Interviewer: The target is a SUI1 domain-containing protein: MAKKAASFAALGGLVFSTDAGRHCPDCRQPVDACTCKQTVIPAGDGIARVRRESKGRGGKTVTTITGVPLAEDALKDLATTLKKRCGTGGALKDGIIEIQGDHVELLLAELIKHGFKAKKSGG

The starting nanobody, numbered sequentially, is: QVQLQESGGGLVQAGGSLRLSCAASGRTFIIAATGWFRKAPGKEREFVAAIKIFSGKTYYADSVKGRFAFSRDNAKNTVYLQMNSLKPEDTAVYYCVASENSRGFYPSEGIYNYWGQGTQVTVSS

Computed backbone of the complex, before any changes:
């Protein structure tokens, strides 16, 4: 597939979308020149911790997951999949996955299914 | 450390099928993407296919699209490559590969941290 360094298709200016994998999304170098093979996995004991929290004065329940031993891009993929599994919204910030609602047991099961060591925090 | 073990290679007639397996052991929870490369005699090693572990999104080389497909067994930390409609030019040693991240362009060998020892696939005419 192409980014096509080309801005046109050969047939009458038809433009194909760039191949999402032709350039590294982090360093923006062509993949042949990319040096991002090294990854940064957060320090820690490797145990994912799932905690029910109240957010703000409104008392909205969220569930947070900390300590997941994954690089940020993989953590984004996981967070997206977990949000879909819970059917809710959420966020990823500073290595912490936040899912709207109370999903401690479901998220523990999903993390263990993916092969992580996981436990409730504060419980 | 992650170790990758391929299996399922062998001899098959053109038009036939094989299913390759790649079983991961060790610290498998750090794997974010896995895939396959192949090396035929006299040719450079080339990308075959990749999958993002957590999203399930797949990528295939043009030469294998429509003929090769991934599947997974999460309980066994194993991915499979189903290879259908095999051609003599598919003859190669197939290497399972894995990366700790899911960024980057998957045809690039440089993004893969772990490589298996390879399994031979031979497609006779």
């Amino acid at each position: 597939m192409a980014k096509k360094a080309a801005s046109f298709a050969a047939l009458g200016g038809l433009v194909f979308s760039t191949d999402a994998g032709r350039h590294c999304p982090d360093c923006r170098q062509p993949v042949d020149a990319c040096t991002c093979k090294q990854t940064v996995i957060p320090a820690g004991d490797g145990i994912a911790r799932v905690r029910r929290e109240s957010k703000g004065r409104g008392g909205k329940t969220v569930t947070t997951i900390t300590g997941v031993p994954l690089a940020e891009d993989a953590l984004k993929d996981l967070a997206t999949t977990l949000k879909k599994r819970c059917g809710t919204g959420g966020a990823l910030k500073d290595g912490i996955i936040e899912i709207q609602g109370d999903h401690v047991e479901l998220l523990l099961a999903e993390l263990i299914k993916h092969g992580f060591k996981a436990k409730k925090s504060g419980g | 450390q992650v170790q990758l073990q391929e299996s399922g290679g062998g001899l098959v007639q053109a038009g036939g099928s094989l299913r390759l397996s790649c079983a991961a052991s060790g610290r498998t929870f750090i794997i974010a993407a896995t895939g396959w490369f192949r090396k035929a005699p006299g040719k450079e090693r080339e990308f075959v296919a990749a999958i993002k572990i957590f999203s399930g999104k797949t990528y295939y080389a043009d030469s294998v699209k429509g003929r090769f497909a991934f599947s997974r067994d999460n309980a066994k930390n194993t991915v499979y490559l189903q290879m259908n409609s095999l051609k003599p030019e598919d003859t190669a040693v197939y290497y399972c590969v894995a990366s700790e991240n899911s960024r980057g362009f998957y045809p690039s060998e440089g993004i893969y941290n772990y490589w298996g020892q390879g399994t031979q696939v031979t497609v006779s005419s």

Designer: Every structure here is computed, and every verdict on binding is a prediction from a modeled interface, not a measurement.

Interviewer: For predicted binding, is F54R+S102F an upgrade or a downgrade?

Designer: A large downgrade, with no reliable pose. The binder's F54, in CDR2, rests against target L70, A74, D77, L78, H114 and F116, while its S102, in CDR3, hydrogen-bonds to target D73 and D77. Putting charge on a largely hydrophobic patch could hurt, as could removing the hydroxyl. The start remains the working design.

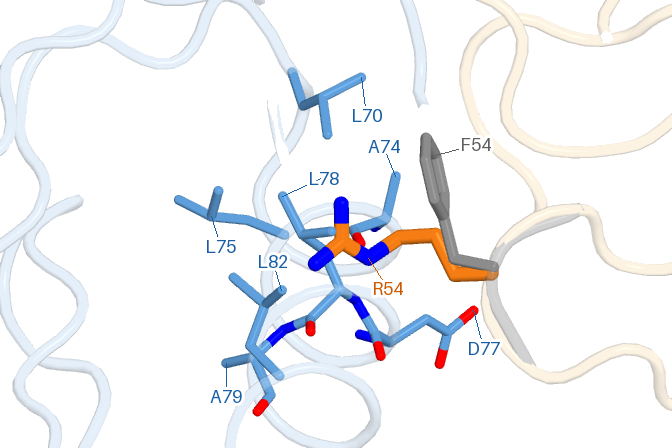
F54R is laid onto the earlier pose near target L70, D77 and L78, with the old side chain gray, the new one orange and target residues blue. Dashes in these pictures mark polar contacts in a single prediction; the text follows the consensus of the predictions, so the two can differ.

Interviewer: Determine whether predicted binding rises after F54S+I111Y.

Designer: No, it falls sharply, and the model cannot place the binder confidently. The binder's I111, in CDR3, only grazes target K37, so I suspect the loss of the F54 ring, though the pair cannot establish that.

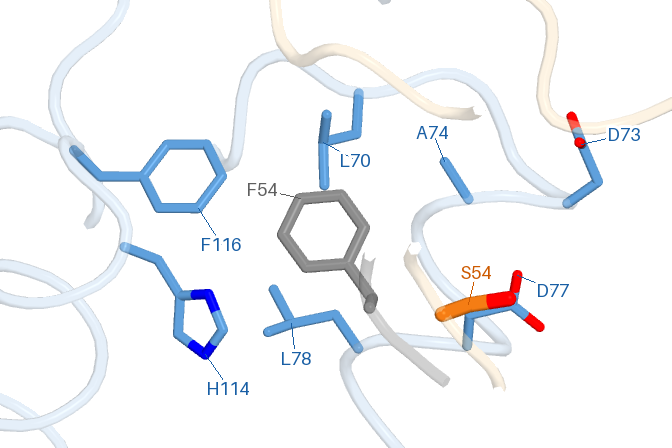
F54S is overlaid on the earlier pose beside target L70, L78 and F116.

Interviewer: How does modeled binding shift, if at all, with S102L+R103Y?

Designer: It shifts far downward, leaving no dependable pose. Both original CDR3 residues engage target D73, S102 through hydrogen bonds and R103 partly through a salt bridge. Leucine and tyrosine plausibly suit this acidic spot less well.

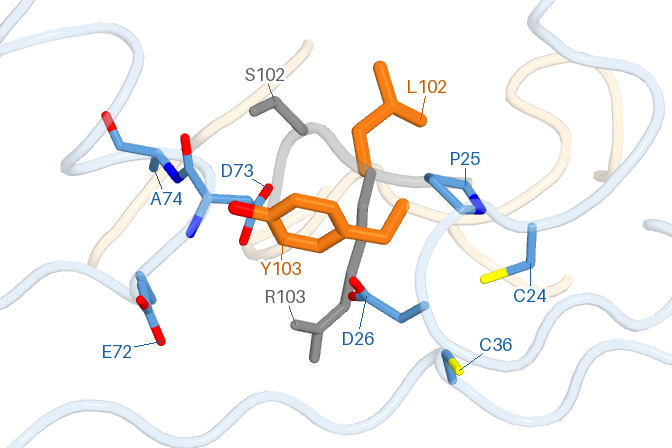
S102L and R103Y are superimposed on the earlier pose near target D26, D73 and A74.

Interviewer: Is F54S+R103Q a predicted upgrade or downgrade?

Designer: A steep downgrade, again without a trustworthy pose. The binder gives up both its ring on the hydrophobic patch and a positive charge beside target D73, and I cannot divide the blame.

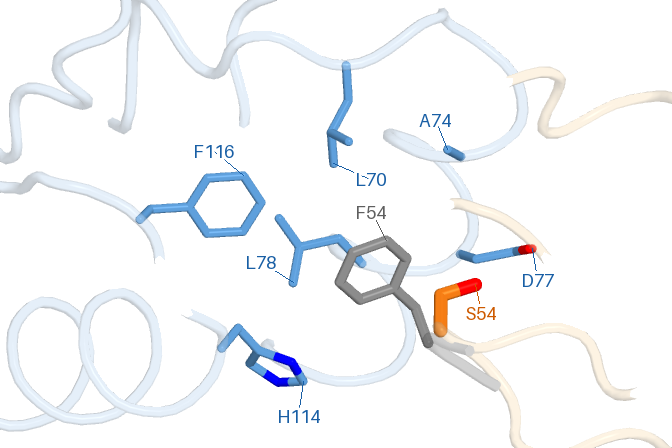
F54S appears on the earlier pose among target L70, A74, L78 and H114.

Interviewer: Does computed binding rise after F54V+G104L?

Designer: No, it falls a long way, and no convincing pose emerges. Valine is hydrophobic but may be too short to replace the ring. The binder's G104 only brushes target C24 and P25, but leucine there could restrict CDR3's shape.

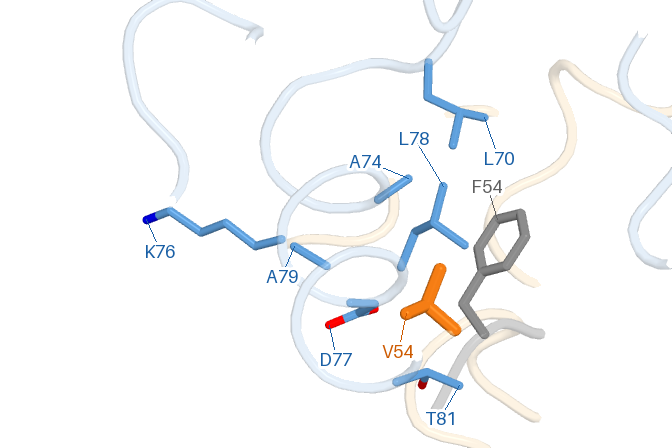
F54V is placed on the earlier pose near target L70, D77 and T81.

Interviewer: Can you tell me how predicted binding shifts with R103K?

Designer: It doesn't shift appreciably. The binder's lysine keeps the backbone hydrogen bond and packing with target D73, but loses the salt bridge and the contact with target D26. Those two seem dispensable, and the working design is unchanged.

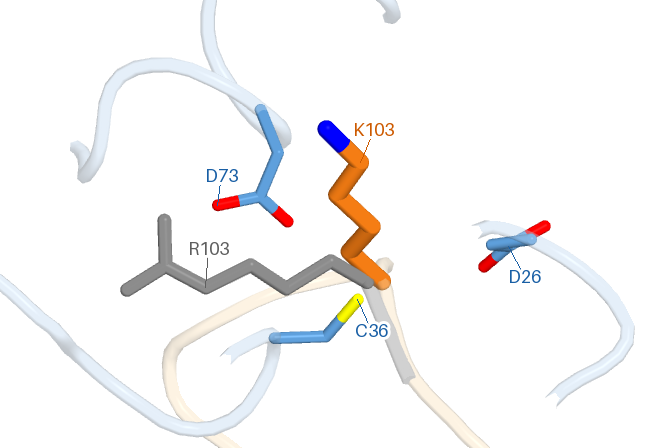
R103K is shown near target D26, C36 and D73, with the old binder laid onto the new pose.

Interviewer: Is S102R an upgrade or a downgrade in the model?

Designer: A major downgrade, with no credible pose. A positive charge might seem suited to target D73 and D77, but the binder's small serine already hydrogen-bonds to both. Arginine probably lacks room.

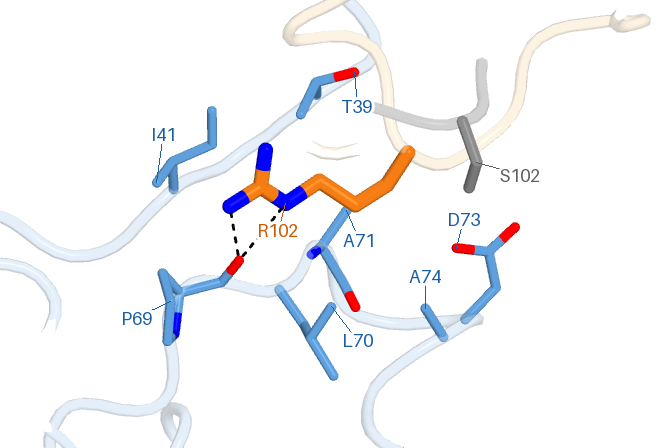
S102R is shown with target T39, A71, D73 and A74.

Interviewer: Determine whether modeled binding rises after S55M+N101R.

Designer: Yes, it rises, and this becomes the working design. In CDR2, S55 hardly reaches target D77 and T81, whereas the longer methionine packs against D77. In CDR3, N101 lies against target T39, whereas arginine forms a salt bridge with target D73. Either could help. The pose also moves, separating binder F54 from target A74 and binder F105 from target V31.

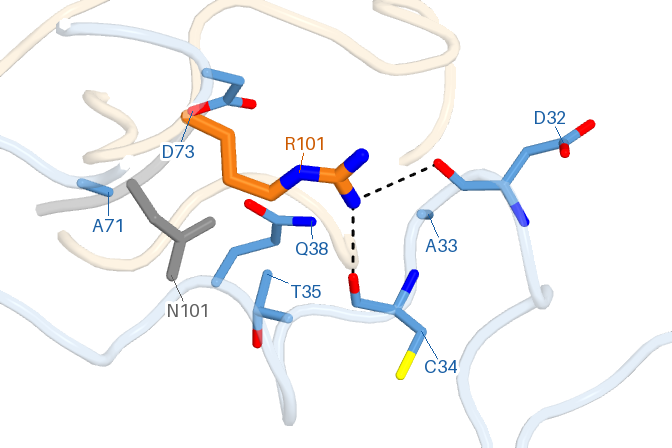
N101R is shown near target C34, Q38 and D73.

Interviewer: How does predicted binding shift with R103K on this background?

Designer: It stays about level. The binder's R103 now has a salt bridge to target D77, which lysine loses as the pose adjusts. The backbone hydrogen bond and packing with target D73 survive again, suggesting they matter more. R103 stays.

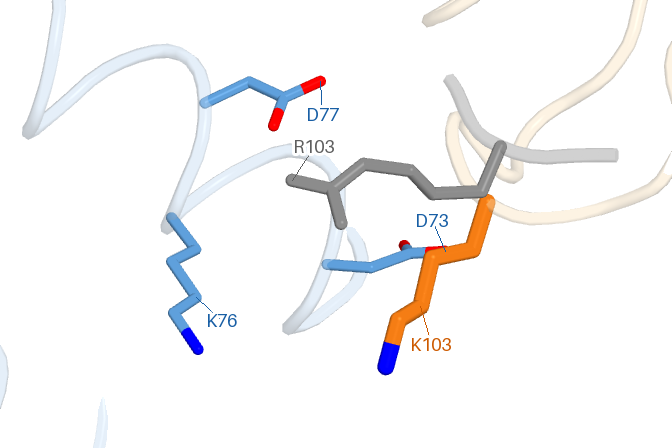
R103K is shown beside target D73, K76 and D77.

Interviewer: Is F54S alone a predicted upgrade or downgrade?

Designer: A large downgrade, with no reliable pose, and here the mutation is isolated. Serine could still offer the backbone hydrogen bond to target T81, so the likely loss is the ring's packing against target L70, D77, L78, H114 and F116.

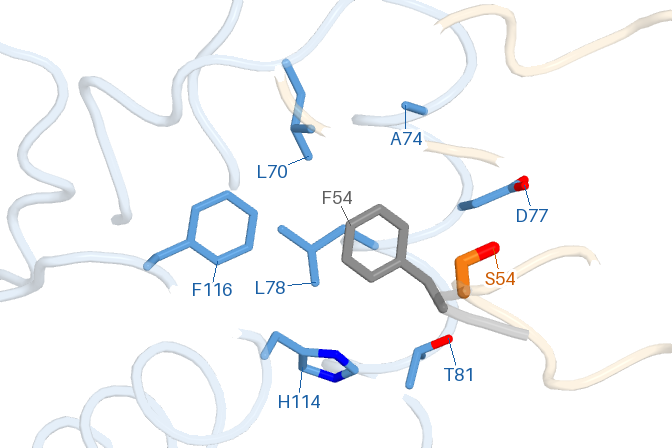
F54S is laid onto the earlier pose near target L78, T81 and F116.

Interviewer: Does computed binding rise after F54S+N113S?

Designer: No, it falls steeply, and the pose is again uncertain. The binder's N113, in CDR3, has no stable target contact in the working design. F54S is damaging enough alone, so this says little about N113S.

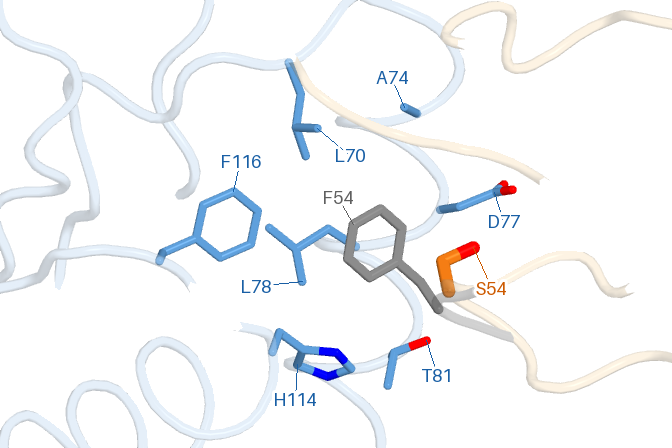
F54S is overlaid on the earlier pose beside target L70, D77 and H114.

Interviewer: How does modeled binding shift with F54Y+N113S?

Designer: It shifts downward, though less drastically. The pose moves, yet the binder's tyrosine keeps the same partners as phenylalanine, and position 113 makes no lasting contact either way. The contacts don't explain the drop, and either mutation could be responsible. Neither is kept.

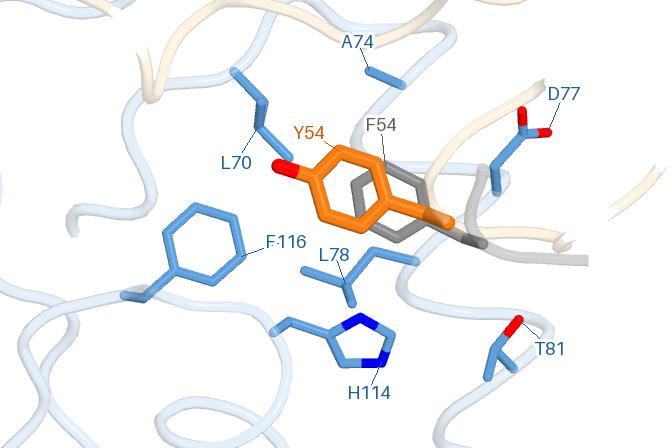
F54Y is shown among target L70, L78, H114 and F116.

Interviewer: For predicted binding, is G110Y an upgrade or a downgrade?

Designer: An upgrade, and it joins the working design. The binder's G110, in CDR3, has no steady partner, while tyrosine packs against target C24, P25 and V31, probably covering unused nonpolar surface. As the pose shifts, binder S102 gains a hydrogen bond to the backbone of target A74, and binder F105 gains packing and a backbone hydrogen bond with target D26. Binder I30 loses touch with target I41.

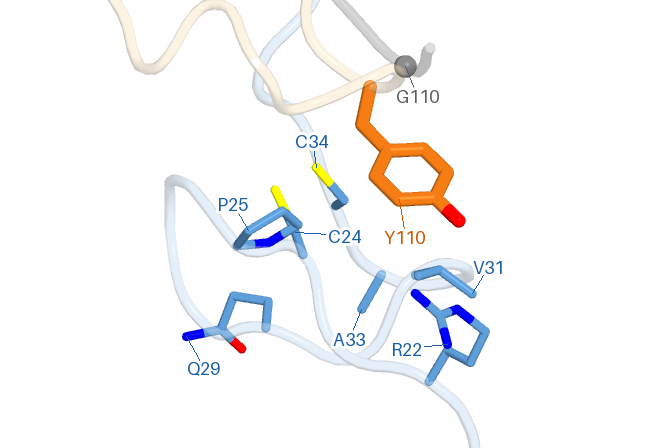
G110Y is shown against target R22, C24, P25 and V31.

Interviewer: Determine whether predicted binding rises after S102G.

Designer: No, it falls heavily, with no dependable pose. The binder's serine hydrogen-bonds to target D77 and the backbones of target D73 and A74. Glycine removes the hydroxyl and may loosen the loop. Since arginine also fares badly, smallness and hydrogen bonding both seem to count, and S102 stays.

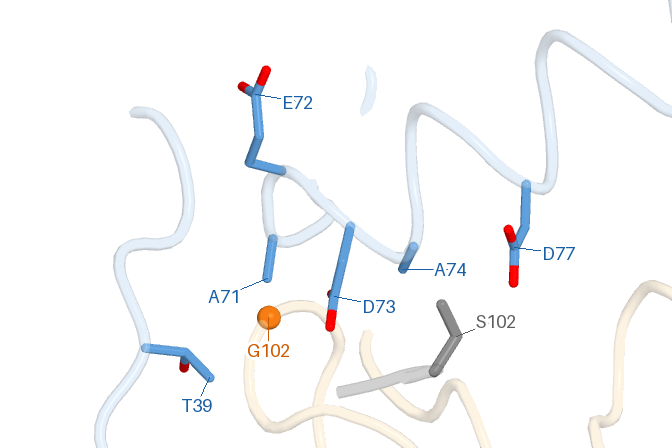
S102G is placed on the earlier pose near target D73, A74 and D77.

Interviewer: Can you tell me how modeled binding shifts with F29Q+F105N?

Designer: It shifts upward, and both mutations are kept. In CDR1, F29 touches target P69 and F116; glutamine retains only F116, while binder I30 picks up target I41 and P69. In CDR3, asparagine gives up F105's packing on target P25 and hydrogen-bonds to target D26 through its side chain instead of its backbone, plausibly a better match for an aspartate. Binder R101 loses a salt bridge with D26. Neither mutation can be credited alone.

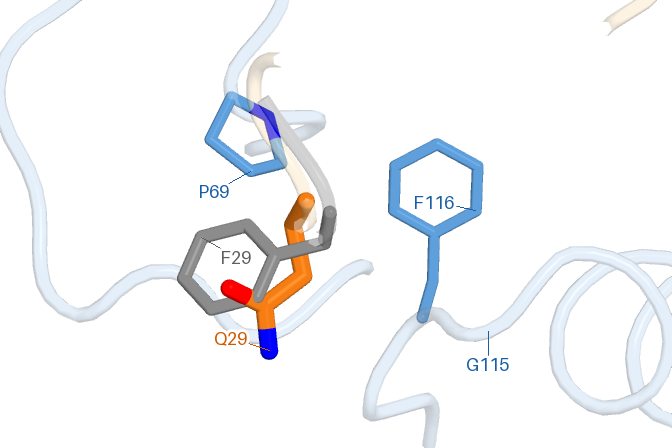
F29Q is shown near target P69, G115 and F116.

Interviewer: Which design comes out best overall?

Designer: The one carrying F29Q+S55M+N101R+F105N+G110Y, which has a confidently modeled interface and is predicted to bind far better than the start: QVQLQESGGGLVQAGGSLRLSCAASGRTQIIAATGWFRKAPGKEREFVAAIKIFMGKTYYADSVKGRFAFSRDNAKNTVYLQMNSLKPEDTAVYYCVASERSRGNYPSEYIYNYWGQGTQVTVSS

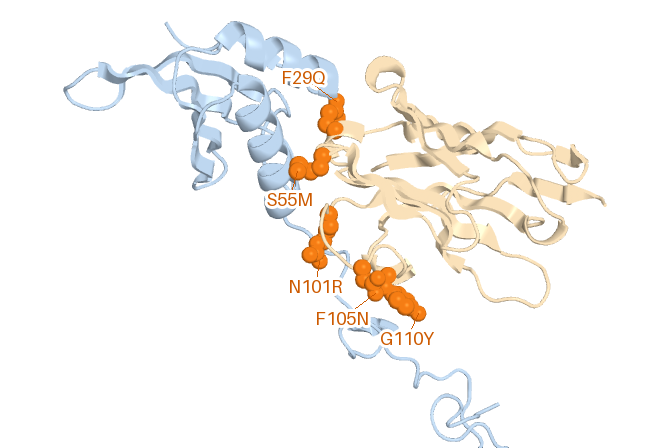
The whole final complex is shown with the target pale blue, the binder pale orange and the mutated side chains as orange spheres.

Interviewer: What does this target want from a binder?

Designer: The predictions favor two anchors: phenylalanine at binder position 54, on the patch around target L70, L78 and F116, and serine at 102, hydrogen-bonding around target D73, A74 and D77. Beside the serine, position 103 accepts arginine or lysine, both holding D73 through the binder's backbone. Tyrosine at 110 adds useful packing on target C24, P25 and V31.

Other favored residues are supported only as pairs: methionine at binder 55 against target D77 with arginine at 101 near target D73, and glutamine at 29 against target F116 with asparagine at 105 beside target D26.

The predictions argue against disturbing either anchor. Serine at 54 and glycine or arginine at 102 each fare badly alone, and every pair that alters either position also loses ground.